Designing a nanobody against a UPF0113 protein from Ignicoccus

A tryptophan on a strand, with helices and loops nearby, marks the binding site on this target, a UPF0113 domain-containing protein from Ignicoccus (possibly just one domain of it). The binder is a nanobody. All structures and binding outcomes here are computed, with nothing measured at the bench.

Target sequence: MSRVRPEAPSFRELARCLGAEPKVKLLRKGSSLCAGYSGCSFYVERKNAVTPGGVKLLARWAKRGVVKAPDERRAMLFLYGKDLFEFELVEPPCERGYVLVYWDDVLLGLGMIKKGIVLNLLDFGEFLRRGY

Starting binder: QVQLVESGGGLVQAGGSLRLSCAASGSTVSDYWMGWYRQAPGKQREVVATSLSKSFFYYADSVKGRFTISRDNDKNTVDLQMNNLKPEDTADYYCRAMNIEDHGGILDYWGQGTQVTVSS

Predicted starting complex, target first:
Amino acid sequence: MSRVRPEAPSFRELARCLGAEPKVKLLRKGSSLCAGYSGCSFYVERKNAVTPGGVKLLARWAKRGVVKAPDERRAMLFLYGKDLFEFELVEPPCERGYVLVYWDDVLLGLGMIKKGIVLNLLDFGEFLRRGY
Amino acid sequence: QVQLVESGGGLVQAGGSLRLSCAASGSTVSDYWMGWYRQAPGKQREVVATSLSKSFFYYADSVKGRFTISRDNDKNTVDLQMNNLKPEDTADYYCRAMNIEDHGGILDYWGQGTQVTVSS
């Protein structure tokens, strides 16, 4: 039995909120958005929602929306899909509340601050657990 | 280009131990999230353990407390120490290198696999 996760934003909504302006070419393919120099190299959006690749790309350029898990245990719980109930605020988010979630130098995923909690929107743990 | 070569597989009795090693070439393991995965006959490939950094690790519930993943950046290897082995651990074991930092996992490399058979 799984908890329904809030929907992740589109790539462009996230980019605007993070203040990120990556220098890549984008190509719209239906509900997906692809990045690449001379074609579609990797997807940054699928089903109108940012992918882990999109989040990682924007993280290189982000000027807002950065938090750190307070310790390894909470970092691991976030990777298992849980919300983050305590965190260190590093860079305040925009009004939408989107934040990149880190432990040490490791990007764990994407959250949204709401009422003092980082809601888990997209964690890289799902990618790590999937072997196909 | 990263190339991964697994070794250390074989036949072992239940309750025994085995150490798998993954040797990387073409790049350093410190640049990647490294992991061990396994595929039993008729099943989908599943995660066993991953090393997100030299001190941050993820384990599947089925192996917690029995398996330990470790890195050796000097030898450019990632090992999986498997203790208290059970027949259900029988599978092909694969090493994986993932680079989420550069483009969301597009740089995703797999080894050829090494067979582990645990006899009852």

Numbering is sequential along each chain, with no antibody scheme. Each round makes substitutions in the template, meaning the best binder so far, and is compared with it.

Problem: Is the binder with N to G at position 99, in CDR3, better than the template?

Solution: No, it is predicted to be poorer. Binder N99 hydrogen-bonds to target K56, whereas the glycine variant cannot be placed reliably. Glycine may remove that link or loosen the loop. The template stays.

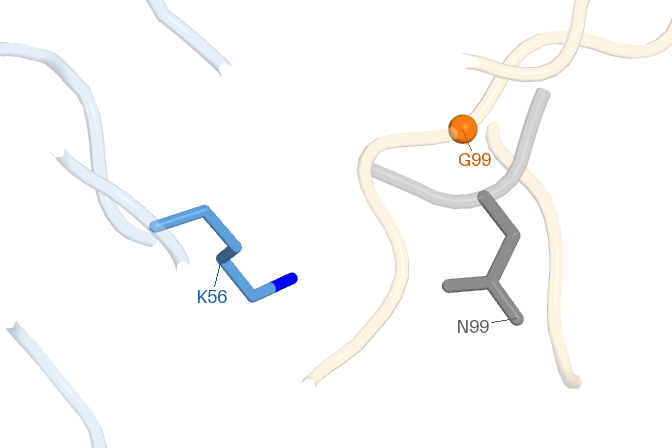
N to G at position 99 beside target K56, with the old side chain gray, the new one orange and target residues blue. Dashes in these pictures mark polar contacts in a single prediction; the discussion ignores those that don't recur across predictions.

Problem: Does Y to L at position 59, in CDR2, favour binding or disfavour it?

Solution: It is predicted to disfavour it, and is dropped. Binder Y59 only grazes target Y80, yet the leucine variant has no dependable pose. So faint a contact does not explain the loss.

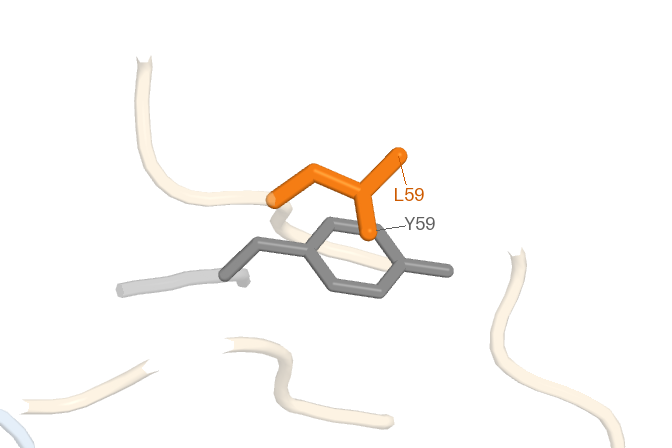
Y to L at position 59, with no target residue near enough to draw.

Problem: If the binder carried D to F at position 108, in CDR3, would binding get stronger?

Solution: Yes, much stronger, by prediction. The aspartate has no lasting contact, while the phenylalanine lies against target F127, R130 and Y132. A ring probably suits these aromatic neighbours and the arginine's long stem. Target L128 also trades binder M98 for V47 and Y58. This variant becomes the template.

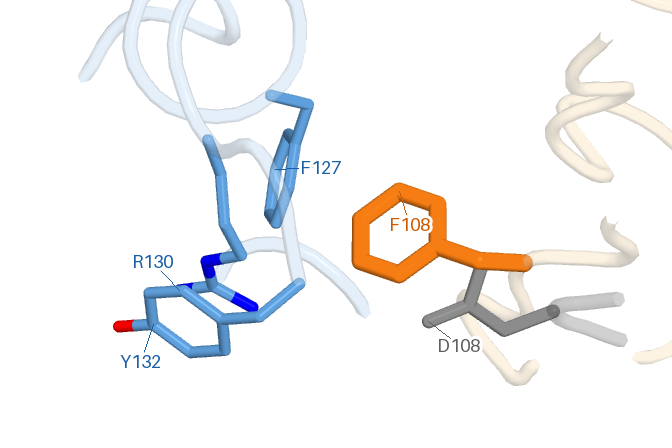
D to F at position 108, with target F127, R130 and Y132.

Problem: True or false: H to G at position 103, in CDR3, would outperform the template.

Solution: True, it is predicted to bind better, and is carried forward. The histidine brushes target F42, and the glycine brushes F42, L57 and R60. Neither grips, so the benefit may come from letting the loop settle without a side chain in the way.

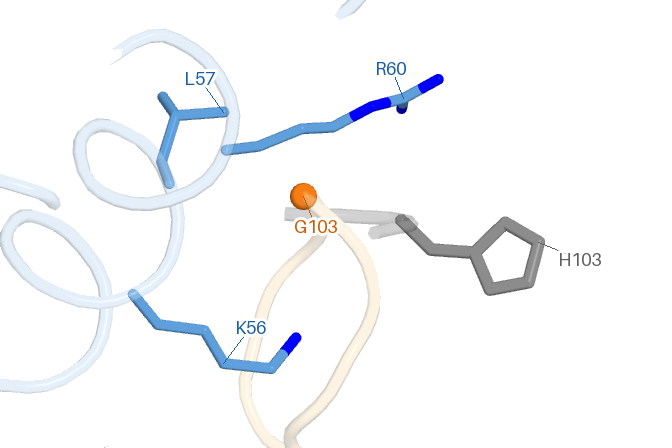
H to G at position 103, with the old binder overlaid on the new pose near target K56, L57 and R60.

Problem: After S to Y at position 53, in CDR2, how well does the binder bind?

Solution: Probably far less well, the prediction says. Binder S53 hydrogen-bonds to target D104, and with tyrosine no convincing pose emerges. A small hydroxyl side chain seems to fit this acidic loop better than a large one. Serine stays.

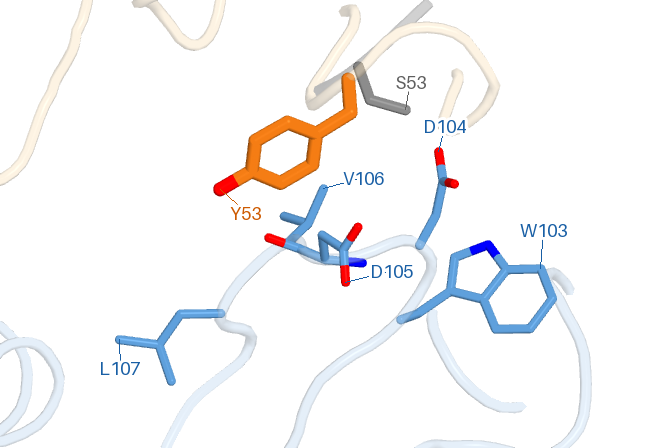
S to Y at position 53, overlaid on the earlier pose beside target W103, D104, D105 and V106.

Problem: Does N to Y at position 99, in CDR3, make a better binder?

Solution: No, a poorer one is predicted, so asparagine remains. In this template N99 only skims target K56, and tyrosine finds no consistent partner. Since glycine also loses, asparagine may help shape the loop, though the contacts cannot settle that.

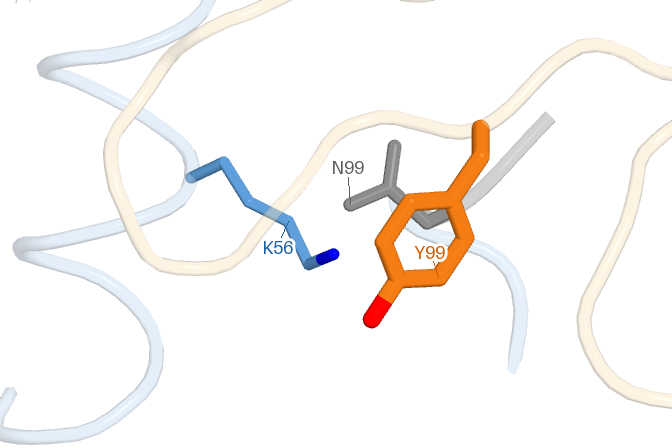
N to Y at position 99, with target K56.

Problem: Is I to W at position 106, in CDR3, favourable or unfavourable?

Solution: Strongly unfavourable, as modelled. The isoleucine nestles against target P52, G53 and F127. Tryptophan keeps P52 and F127 and swaps G53 for F124, while binder F108 loses target R130 and Y132. The large ring appears to unsettle neighbouring packing, and is not kept.

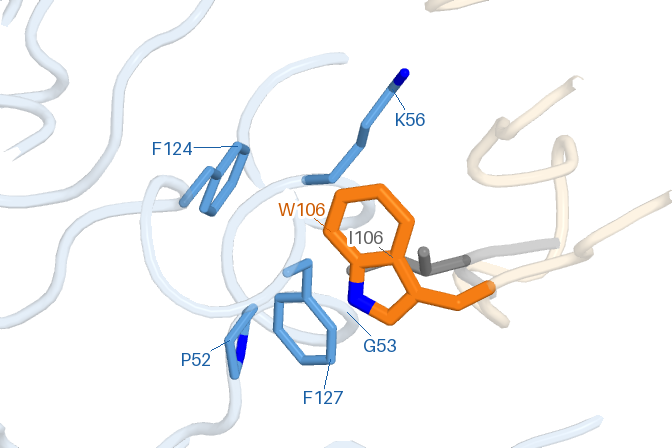
I to W at position 106, with target P52, G53, F124 and F127.

Problem: With G to Y at position 103, in CDR3, would binding strengthen?

Solution: No, it is predicted to weaken sharply. Where glycine lightly meets target F42, L57 and R60, tyrosine presses on target V24, Y37 and F42, and binder S55 loses its hydrogen bond to target D104. As with histidine, a ring here may keep the loop from settling. Glycine is retained.

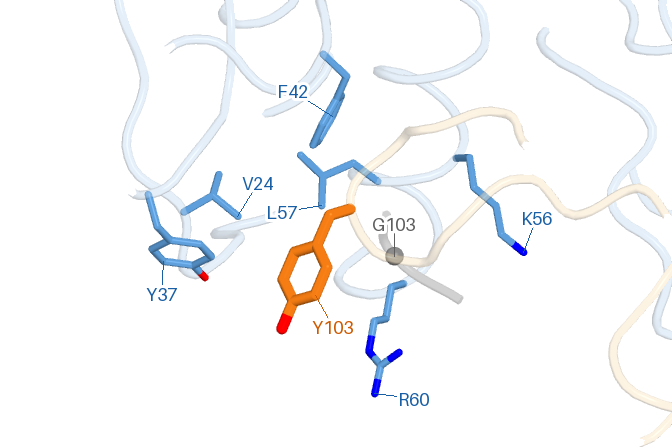
G to Y at position 103, with target V24, Y37, F42, L57 and R60.

Problem: True or false: F to T at position 108, in CDR3, would beat the template.

Solution: False, it is predicted to fall far behind, and is discarded. Like the original aspartate, threonine holds none of the ring's contacts with target F127, R130 and Y132. Binder W33 also leaves target V106, and M98 replaces T50 and Y58 on target L128. Short polar side chains seem unable to fill this spot.

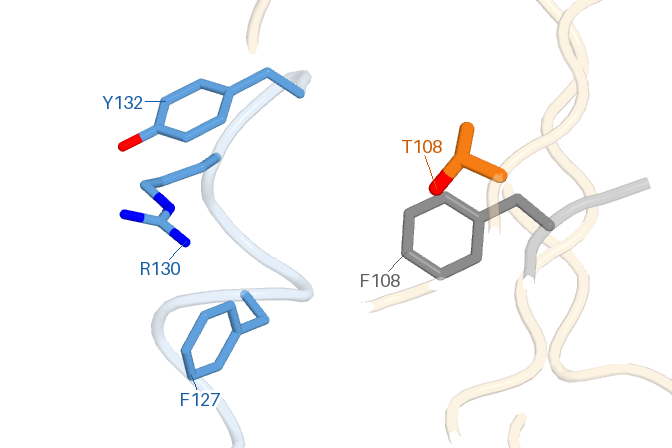
F to T at position 108, with target F127, R130 and Y132.

Problem: How well does the binder bind after F to Q at position 56, in CDR2?

Solution: Much less well, by prediction. Binder F56 sits between target E72, A75, M76 and L79 on the helical side and W103 and V106 on the strands. The glutamine variant has no trustworthy pose, presumably because a polar amide fills this largely hydrophobic pocket poorly. Phenylalanine stays.

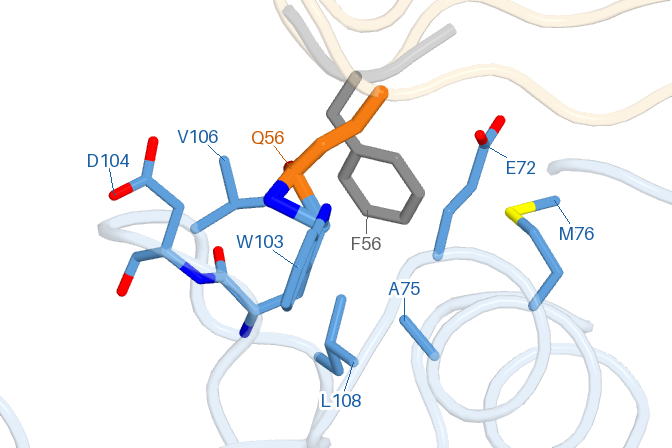
F to Q at position 56, with target E72, A75, M76, W103 and V106.

Problem: Is the version with Y to T at position 58, in CDR2, the better binder?

Solution: No, it is expected to be far poorer. Binder Y58 rests on target M76, Y80 and L128 and hydrogen-bonds to Y80, while threonine just reaches L79 and Y80. Binder M98 picks up target L128, but F108 loses target R130 and Y132. A hydroxyl without the ring's reach appears insufficient, and the template stands.

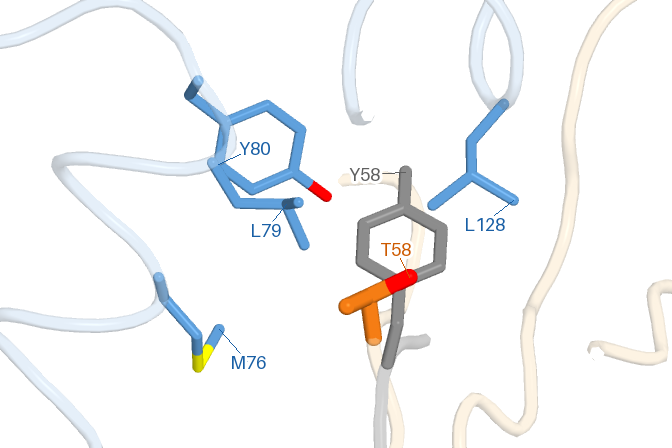
Y to T at position 58, with target M76, L79, Y80 and L128.

Problem: Do S to K at position 53, in CDR2, and G to D at position 103, G to T at position 105 and I to S at position 106, in CDR3, together favour binding?

Solution: They are predicted to disfavour it heavily, and none is kept. Binder K53 exchanges serine's hydrogen bond to target D104 for a salt bridge to target D105 and contact with V106. Binder D103 leans on target F42, T105 loses glycine's backbone bond to target K56, and S106 keeps target F127 but not P52 or G53.

Elsewhere, binder I100 gains a backbone bond to target K56, but W33 and L52 leave target V106, and S55 releases target D104. Lost packing may outweigh the new salt bridge, though no single substitution can be blamed.

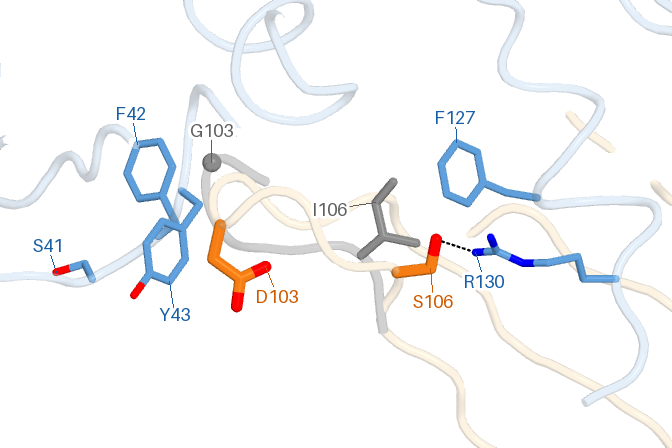
I to S at position 106 and G to D at position 103, with the old binder overlaid on the new pose near target F42, F127 and R130.

Problem: If the binder had L to A at position 52, in CDR2, would it bind more tightly?

Solution: No, far more weakly, according to the prediction. Leucine spans target V106 and L128, whereas alanine hardly reaches V106. Binder M98 replaces Y58 on target L128, and S55 loses its bond to target D104. The shorter side chain probably leaves a hydrophobic gap, so leucine remains.

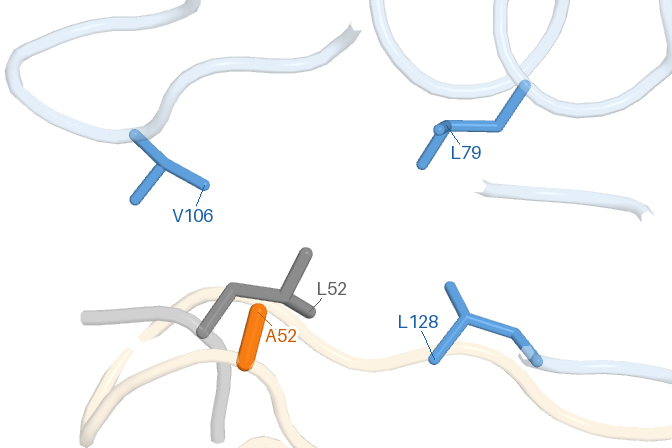
L to A at position 52, with target L79, V106 and L128.

Problem: True or false: S to V at position 55, in CDR2, with E to L at position 101, D to G at position 102 and G to L at position 104, in CDR3, would outperform the template.

Solution: True, better binding is predicted, and all four enter the template. Binder L104 trades glycine's backbone bond to target K56 for packing against target G36, Y37 and F42. Binder G102 keeps a backbone bond to K56 without aspartate's salt bridge, and L101 grazes K56 as glutamate does. Binder V55 gives up serine's hydrogen bond to target D104, only skimming it and E72. New hydrophobic contact may outweigh the lost polar links, but the credit belongs to the set.

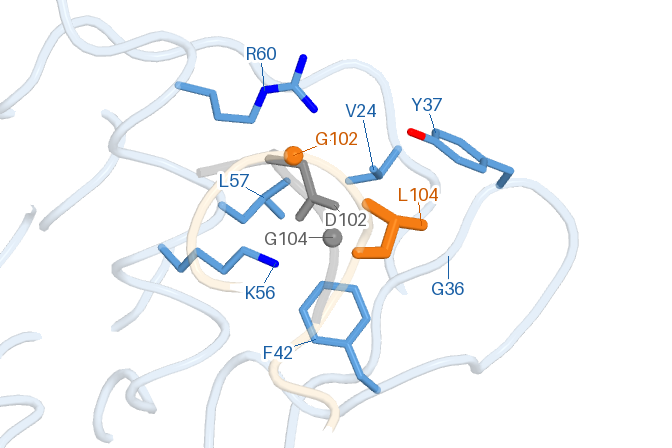
G to L at position 104 and D to G at position 102, with target G36, Y37, F42 and K56.

Problem: After I to F at position 100, in CDR3, how does binding fare?

Solution: Far worse, as computed. Isoleucine contacts target F124, and phenylalanine adds P52 and K56. However, binder N99 and G105 lose their backbone bonds to target K56, and L104 leaves target F42. The ring seems to disturb the loop's fit around the lysine, so isoleucine stays.

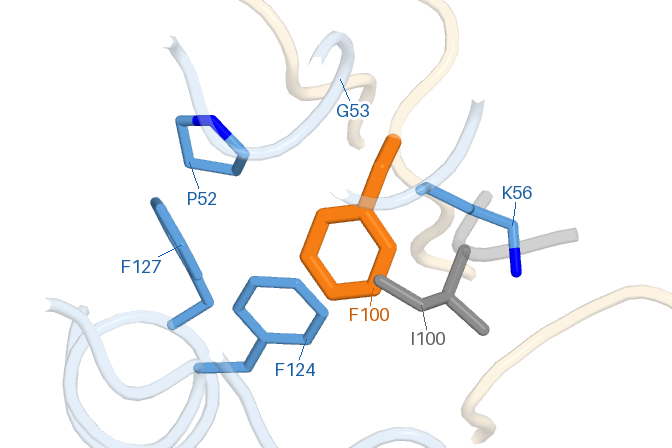
I to F at position 100, with the old binder overlaid on the new pose near target P52, K56 and F124.

The best design overall carries F108, G103, V55, L101, G102 and L104. It is predicted to bind far better than the starting binder, with a confidently modelled interface.

Final binder: QVQLVESGGGLVQAGGSLRLSCAASGSTVSDYWMGWYRQAPGKQREVVATSLSKVFFYYADSVKGRFTISRDNDKNTVDLQMNNLKPEDTADYYCRAMNILGGLGILFYWGQGTQVTVSS

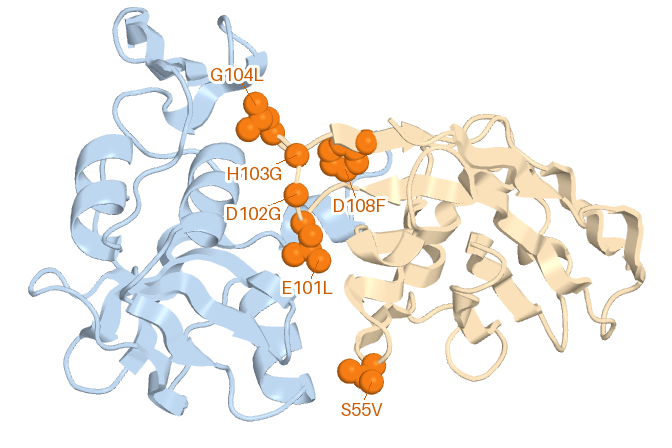
The final complex, with the target pale blue, the binder pale orange and side chains that differ from the start as orange spheres.

The predictions favour a binder that covers this target's hydrophobic patches with well-sized side chains. Aromatic rings suit binder position 56, in the pocket by target M76 and W103, position 58, against target Y80, and position 108, against target F127 and R130. Medium aliphatic side chains suit position 52 on target V106, position 100 on F124 and position 106 on P52 and F127. Leucine at 104, by target Y37 and F42, is supported only as part of a set. Binder W33 and the framework's Y37, R45, V47 and W110 also line the interface, but are untested.

The predictions also favour serine at binder position 53, tyrosine at 59, asparagine at 99 and glycine at 103, with the CDR3 backbone hydrogen-bonding to target K56. They argue against shrinking the side chains at 52, 56, 58 and 108, and against bulky rings at 53, 99, 100, 103 and 106, even where a ring makes new contacts of its own.